The target is a NadR/Ttd14 AAA domain-containing protein from Chloroflexota.

Target sequence: MSFKHDPPLIGIVGVCASGKTTLINELQRMGYSCRHIAQEHSYVQNMWQRLTNPDLLIYLAASYETTLTRRNINWTLHEYQVQLDRLQHAREQAHVHIDTNQRSAPEVLLTAKDHIDRFLSAQN

Starting nanobody, numbered sequentially along the chain: EVQLVESGGGVVQPGGSLRLSCVASRINVRYRATAWYRQTPGNQRDWLATIYISGITTYADSVKGRFTVSRDNAKNTVYLQMNSLRPEDTALYYCRDNNLGYWGQGTLVTVSS

Folding the sequences together gives this model.
């Protein structure tokens, strides 16, 4: 098995305020190659795959209520649902799903790191 | 400030071996993800291998099985052991600290038939 990217690339998707930026910053600080794929802003369901095609896709789940508590985000339930709809294909295809509703940022990081390390180790 | 210094490059025949060293200063390699890259004239740097903080190693397909990355914490050094060298391995070799994005100055490897 070969990686799709050199070095292997971790893609992060999720709705606004799902914790993507915090997770990405921490993973990059640990030396992983990772980036946000802005699928929540795309009407093309598989844009994440067509344009980026990461070696590992991580989906961060957050409820509408949770998003309202994390950032000073001023959005409606309808706007949230639009992002969820855009994310449908990525959510179905993601290798890792992390529910962030009752996890702290360090807990989300630990979970993501464990999955990433298992993925990287399996390729050897 | 932070410095990475590569050494160990030289001229070898096809099938030969070399060990490259990346000596770090002002950072501790034990707590860093370190990568090796190489570059030929007119091309972008190609990723070869990474040793992660945990000690997990990953390799590009072009070098898997021939190259091994390792870390010696006591010497604050990361190594690239290159075996079964081919003329296409001729390049300038760089180490990189992934955590801060710093690069070394490179060491030249020439594999001539």
């Amino acid at each position: 098995m070969s990686f799709k990217h050199d070095p292997p690339l971790i893609g992060i998707v999720g709705v606004c305020a799902s914790g993507k930026t915090t997770l990405i910053n921490e993973l990059q600080r640990m030396g992983y190659s990772c980036r946000h794929i802005a699928q929540e802003h795309s009407y093309v369901q598989n844009m994440w795959q067509r344009l980026t095609n990461p070696d590992l896709l991580i989906y961060l789940a957050a409820s509408y209520e949770t998003t309202l508590t994390r950032r000073n985000i001023n959005w409606t339930l309808h706007e949230y649902q639009v992002q969820l709809d855009r994310l449908q294909h990525a959510r179905e295809q993601a290798h890792v799903h992390i529910d962030t509703n009752q996890r702290s940022a360090p807990e989300v990081l630990l979970t993501a790191k464990d999955h990433i390390d298992r993925f990287l180790s399996a390729q050897n | 400030e932070v410095q990475l210094v590569e050494s160990g490059g030289g001229v070898v025949q096809p099938g030969g071996s070399l060990r490259l060293s990346c000596v770090a200063s002002r950072i501790n390699v034990r707590y860093r993800a370190t990568a090796w890259y190489r570059q030929t004239p007119g091309n972008q740097r190609d990723w070869l291998a990474t040793i992660y903080i945990s000690g997990i190693t990953t390799y590009a397909d072009s070098v898997k099985g021939r190259f091994t990355v390792s870390r010696d914490n006591a010497k604050n050094t990361v190594y690239l052991q290159m075996n079964s060298l081919r003329p296409e391995d001729t390049a300038l070799y760089y180490c990189r600290d992934n955590n801060l994005g710093y690069w070394g100055q490179g060491t030249l490897v020439t594999v001539s038939s």

All structures and outcomes here are computed predictions, and none has been confirmed by experiment.

## Mutant 1

Would you rate the binder mutations Tyr59Phe and Asn99Leu, together, as positive, negative or null for predicted affinity?

Strongly negative, most likely. Tyr59 in CDR2 only grazes the target, while Asn99 in CDR3 rests on target Arg29 and hydrogen-bonds to its backbone. Leucine's side chain cannot make that bond, but the mutant has no reliable placement, so the cause is uncertain. The starting design remains the current lead.

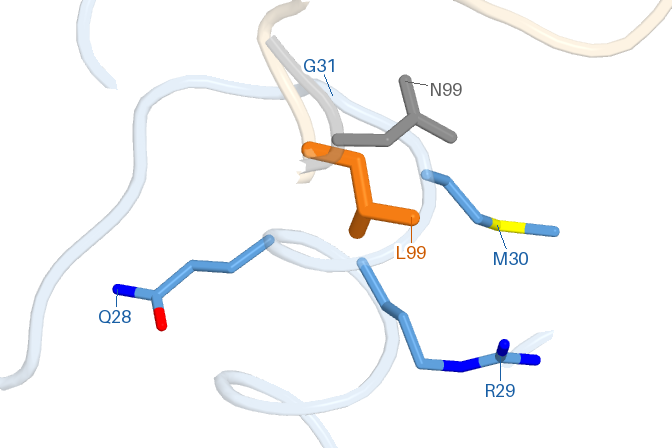
Asn99Leu overlaid near target Gln28, Arg29, Met30 and Gly31, with the old side chain gray, the new one orange and the target blue. These views use one predicted model apiece and draw its polar contacts as dashes; the text goes by what most predictions agree on, which may be fewer bonds.

## Mutant 2

Is the Thr58Ala, Leu100Ser mutant predicted to bind more strongly?

Yes, and it becomes the current lead. In CDR2, the smaller Ala58 keeps threonine's contact with target Phe3 but loses Leu120. Binder Ser54 gains a hydrogen bond to target Asp117, and binder Ile56 reaches Ser121. Position 100 in CDR3 makes no lasting contact either way. CDR2 may be settling closer, though neither mutation is tested alone.

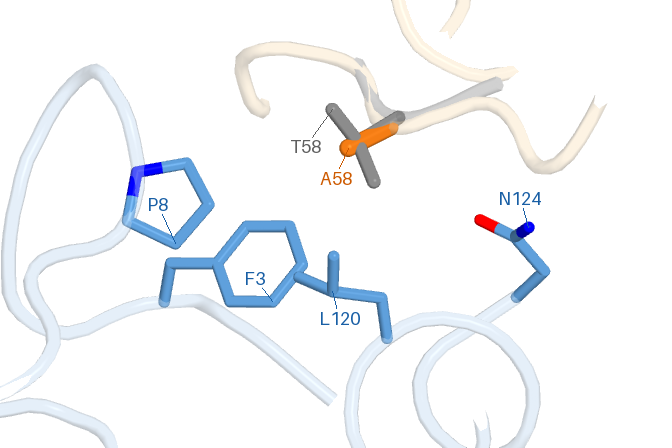
Thr58Ala beside target Phe3, Pro8, Leu120 and Asn124.

## Mutant 3

Relative to the current lead, is Ile53Ser, Ile56Leu, Ala58Thr a tighter or looser binder?

Much looser, by prediction. The lead's Ile53 lies against target Met30, Ile56 against Asp117, Leu120 and Ser121, and Ala58 against Phe3. The binder shifts, none of the replacements holds a contact, and its Ser54 loses Asp117. Close nonpolar packing along CDR2 seems important.

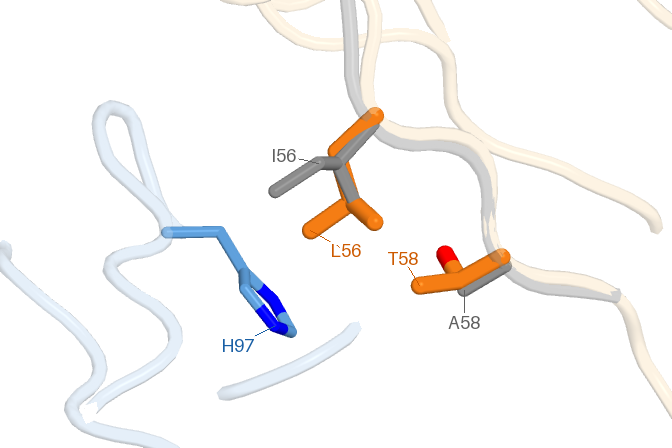
Ile56Leu and Ala58Thr in an overlay, with target His97.

## Mutant 4

How would you rate Ser54Ile, Ile56Thr and Asn99Tyr together for affinity?

Very negative, most likely, with no dependable pose. Ile54 cannot replace serine's hydrogen bond to target Asp117, Thr56 brings a hydroxyl beside target Leu120, and Tyr99 puts a large ring where asparagine meets target Arg29 and Met30. Any of these could be responsible.

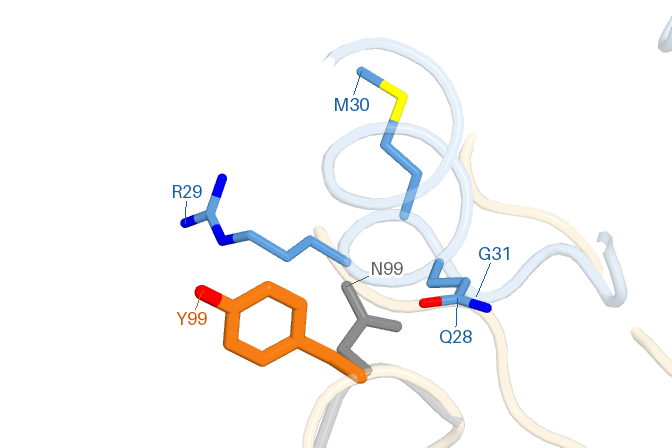
Asn99Tyr overlaid near target Gln28, Arg29, Met30 and Gly31.

## Mutant 5

Is the Ala33Val mutant a stronger binder?

No, it is predicted to be far weaker and has no convincing pose. Ala33 in CDR1 sits against target Gly31. Glycine lets a partner come right up to the backbone, so there is probably no room for valine's extra methyl groups.

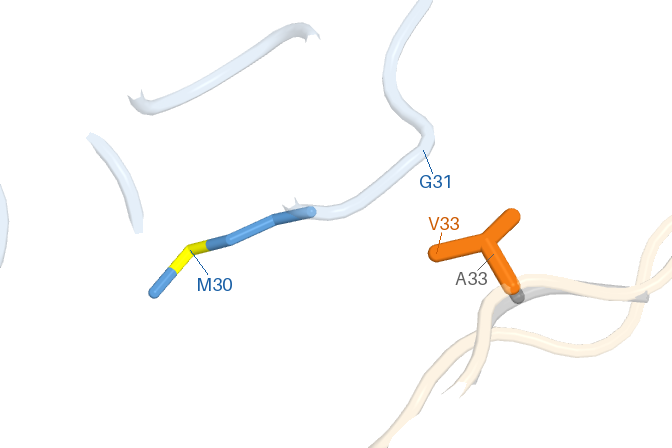
Ala33Val overlaid beside target Met30 and Gly31.

## Mutant 6

Does Tyr52Phe, Ile56Thr, Asn99Lys bind more tightly or loosely than the current lead?

Far more loosely, in the model, which cannot place it reliably. Tyr52 in CDR2 packs against target Tyr32 and Leu120, and phenylalanine keeps its ring but drops the hydroxyl. Thr56 again makes a packing position more polar, and Lys99 could repel target Arg29. These effects cannot be separated.

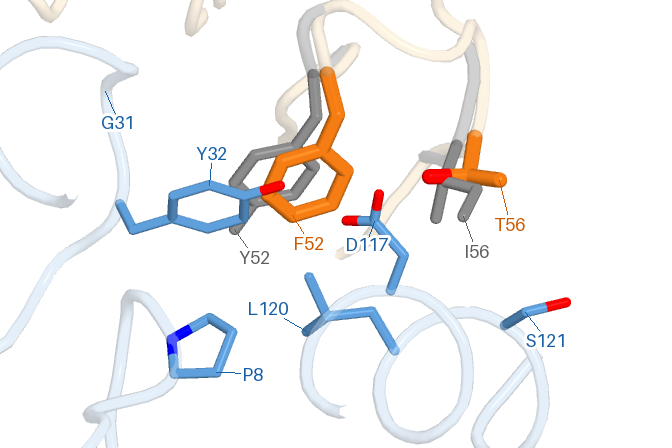
Tyr52Phe and Ile56Thr overlaid near target Tyr32, Asp117, Leu120 and Ser121.

## Mutant 7

Is Ile53Phe with Ile56Asn positive, negative or null for affinity?

Probably strongly negative, and the pose is uncertain. Phenylalanine may be too bulky for isoleucine's place on target Met30, while polar asparagine is a poor substitute against target Leu120.

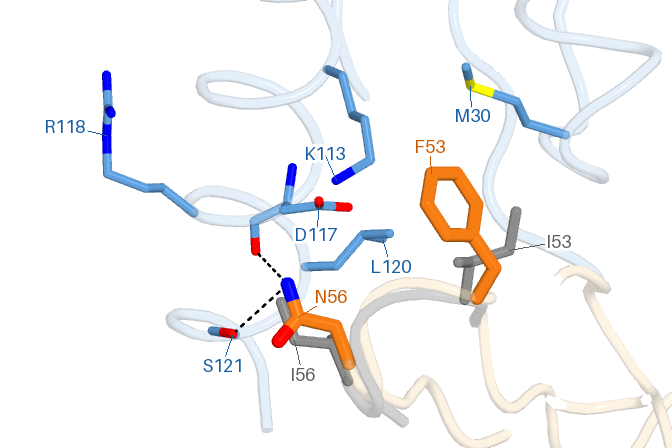
Ile53Phe and Ile56Asn near target Met30, Asp117, Leu120 and Ser121.

## Mutant 8

Does Tyr59Asn make a stronger binder?

No, a much weaker one is predicted. Tyr59 only brushes target Phe3 and Asn124, and asparagine keeps neither contact. Binder Lys64 also loses a hydrogen bond to the backbone of target Met1, and binder Asn99 stops packing on Arg29. The faint local contacts hardly explain this, so the ring may support CDR2's shape.

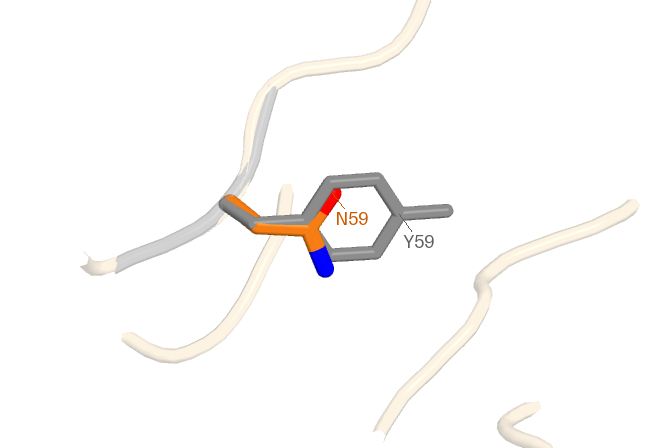
Tyr59Asn in an overlay, with no target residue close enough to draw.

## Mutant 9

Compared with the current lead, is Ser54Lys tighter or looser?

Much looser, the model says. Serine's hydrogen bond to target Asp117 disappears, as does binder Lys64's bond to Met1. Lysine might seem a good partner for aspartate, but it ends up near target Lys113, where the like charges probably repel.

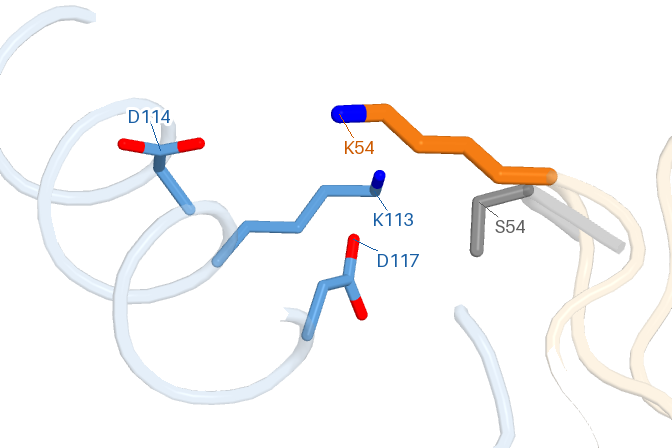
Ser54Lys near target Lys113, Asp114 and Asp117.

## Mutant 10

What rating would you give Tyr52Ile, Ile53Phe and Asn98Thr together for affinity?

Strongly negative, most likely, and no trustworthy pose emerges. The mutant removes the ring that meets target Tyr32 and Leu120, and adds bulk at target Met30. It also replaces Asn98 in CDR3, which touches target Gly31 and hydrogen-bonds to its backbone. No single mutation can be blamed.

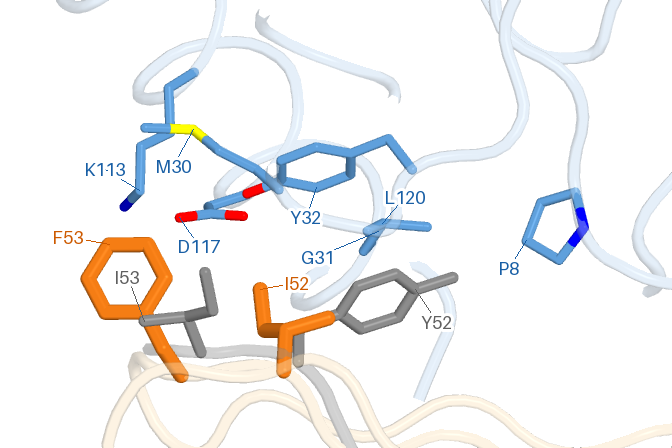
Tyr52Ile and Ile53Phe overlaid near target Met30, Gly31, Tyr32 and Leu120.

## Mutant 11

Is the Tyr52Arg, Asn98Asp mutant a stronger binder?

No, it is computed to be far weaker, without a settled pose. Arg52 brings charge to the largely nonpolar surface of target Tyr32 and Leu120. Asp98 resembles asparagine in shape but cannot donate a side-chain hydrogen bond to target Gly31.

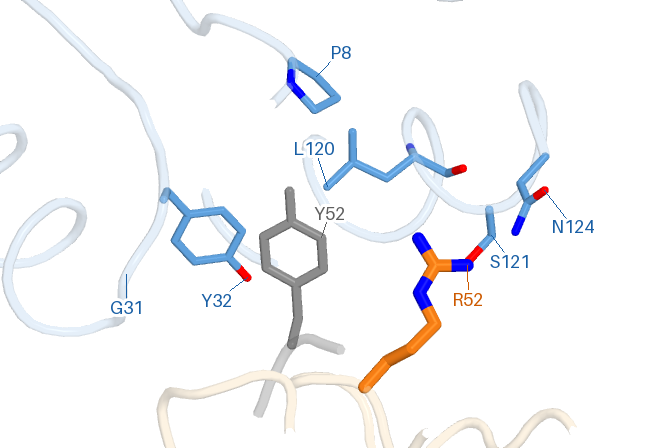
Tyr52Arg near target Pro8, Gly31, Tyr32 and Leu120.

## Mutant 12

Against the current lead, is Ser54His with Thr57Tyr tighter or looser?

Looser, as modelled. Tyr57 in CDR2 keeps the backbone hydrogen bond to target Asn124 and adds packing there. However, His54 gives up the bond to target Asp117 and only skims Lys113. Binder Ile56 loses Ser121 and binder Asn99 its packing on Arg29, so the losses apparently outweigh the gain.

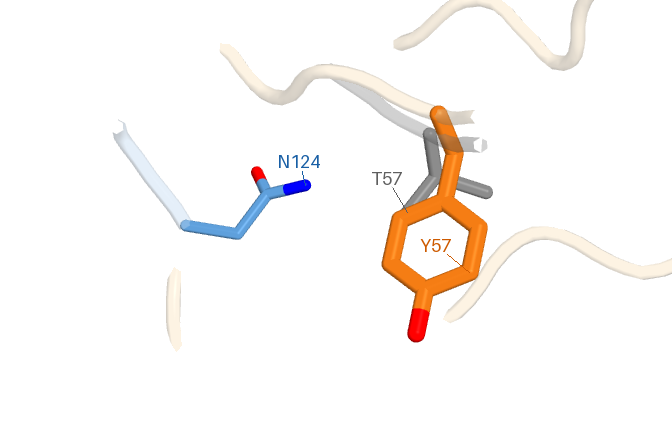
Thr57Tyr beside target Asn124.

## Mutant 13

Would you call Asn98Ser positive, negative or null for affinity?

Very negative, most likely, with no credible pose. Asparagine both packs on target Gly31 and bonds to its backbone. Serine can also form hydrogen bonds, but may be too short to reach or fill this spot.

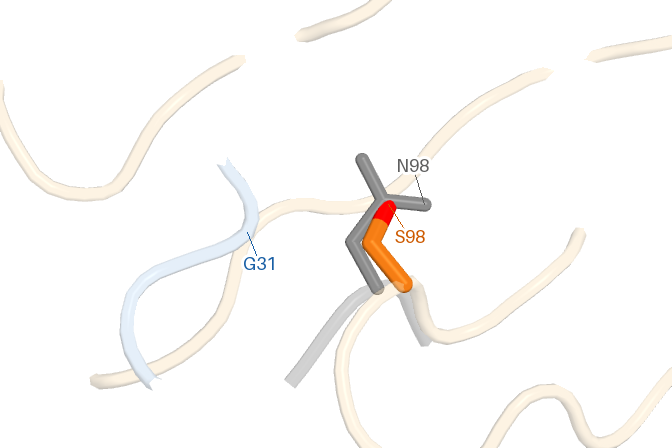
Asn98Ser beside target Gly31.

## Mutant 14

Is Ile56Val a stronger binder?

Yes, it is predicted to be stronger and becomes the current lead. Valine still packs on target Asp117 and Leu120, though it loses Ser121, and binder Thr57 gains another hydrogen bond to target Asn124. Trimming a carbon while staying nonpolar and beta-branched may let the loop sit better.

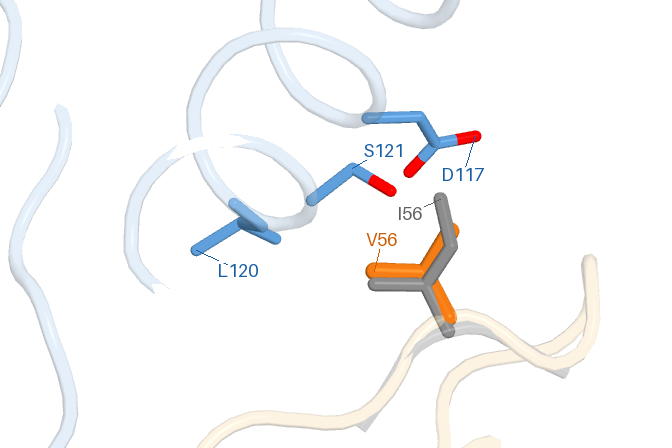
Ile56Val beside target Asp117, Leu120 and Ser121.

## Mutant 15

Relative to the current lead, is Thr34Ile tighter or looser?

Neither: predicted affinity is about the same. This CDR1 position makes no persistent target contact with either side chain, and the lead keeps Thr34.

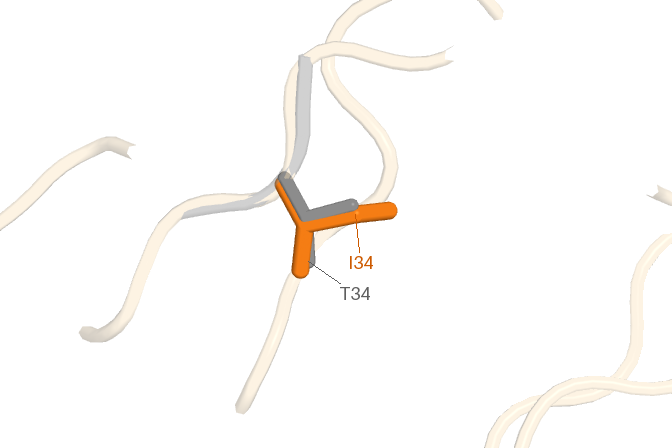
Thr34Ile, with no target residue close enough to draw.

## Mutant 16

Do Tyr31Asp, Arg32His and Asn98Met together rate as positive, negative or null for affinity?

Positive, most likely, and all three enter the current lead. Binder positions 31 and 32 in CDR1 have no stable target contact before or after. Met98 loses the hydrogen bond to target Gly31 but keeps the packing, and binder Val56 now reaches Ser121. That bond thus seems dispensable here, perhaps because methionine fills the space, though credit cannot be assigned to one mutation.

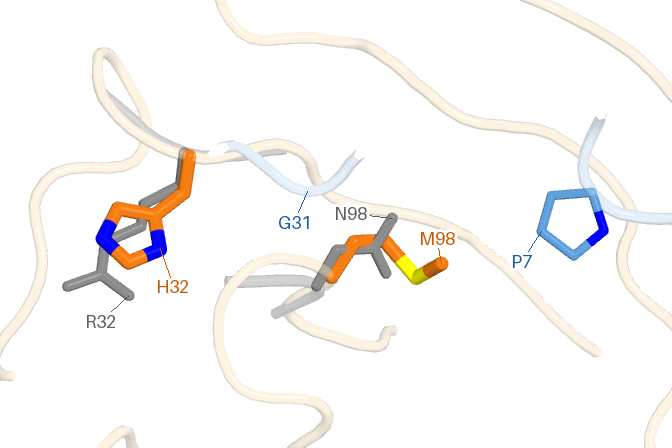
Asn98Met and Arg32His near target Pro7 and Gly31.

## Mutant 17

Is Tyr52Arg on its own a stronger binder than the current lead?

No, it is predicted to be far weaker and cannot be placed with confidence. A flexible, charged side chain presumably cannot replace the ring's packing on target Tyr32 and Leu120.

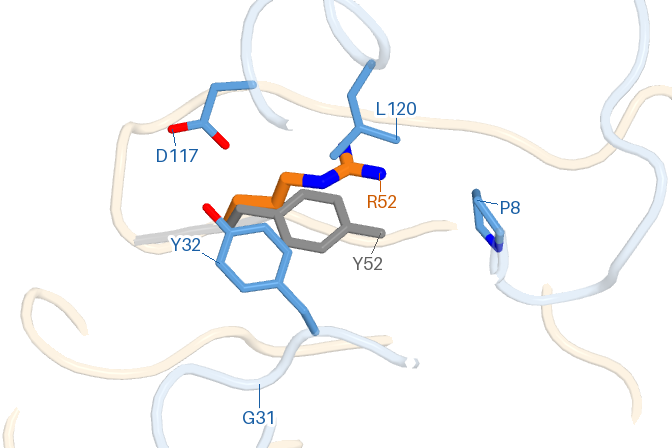
Tyr52Arg overlaid near target Pro8, Tyr32, Asp117 and Leu120.

## What the target wants

The best design overall is mutant 16, carrying Tyr31Asp, Arg32His, Ile56Val, Thr58Ala, Asn98Met and Leu100Ser. It is predicted to bind far better than the start, with a confidently modelled interface.

Final sequence: EVQLVESGGGVVQPGGSLRLSCVASRINVRDHATAWYRQTPGNQRDWLATIYISGVTAYADSVKGRFTVSRDNAKNTVYLQMNSLRPEDTALYYCRDMNSGYWGQGTLVTVSS

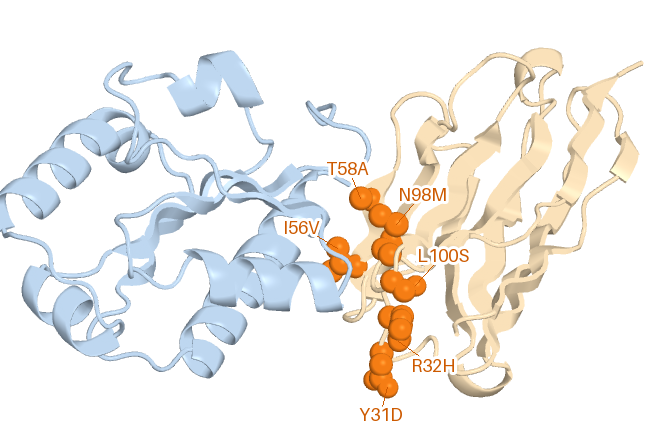
The final complex, with the target pale blue, the binder pale orange and the changed side chains as orange spheres.

The predictions favor a closely fitted CDR2: Tyr52 on target Tyr32 and Leu120, Ile53 on Met30, a compact nonpolar Val56 on Asp117, Leu120 and Ser121, and a small Ala58 on Phe3. Alongside these, binder Ser54 hydrogen-bonds to Asp117 and Thr57 to Asn124. Tyr59 is worth keeping despite its light contact.

Target Gly31 appears to suit a tiny side chain at binder position 33 and methionine or asparagine at 98, with binder Asn99 bonding to the nearby Arg29 backbone. The framework contributes too, though it was never varied: Trp47 covers target Phe3, Asp6, Pro7 and Pro8, Asp61 bonds to Ser2, and Lys64 bonds to the Gln123 backbone.

Single mutations argue against valine at binder position 33, arginine at 52, lysine at 54, asparagine at 59 and serine at 98. Polar residues at 56 and replacements at 53 or 99 also fare badly in the predictions, but were only tried alongside other mutations.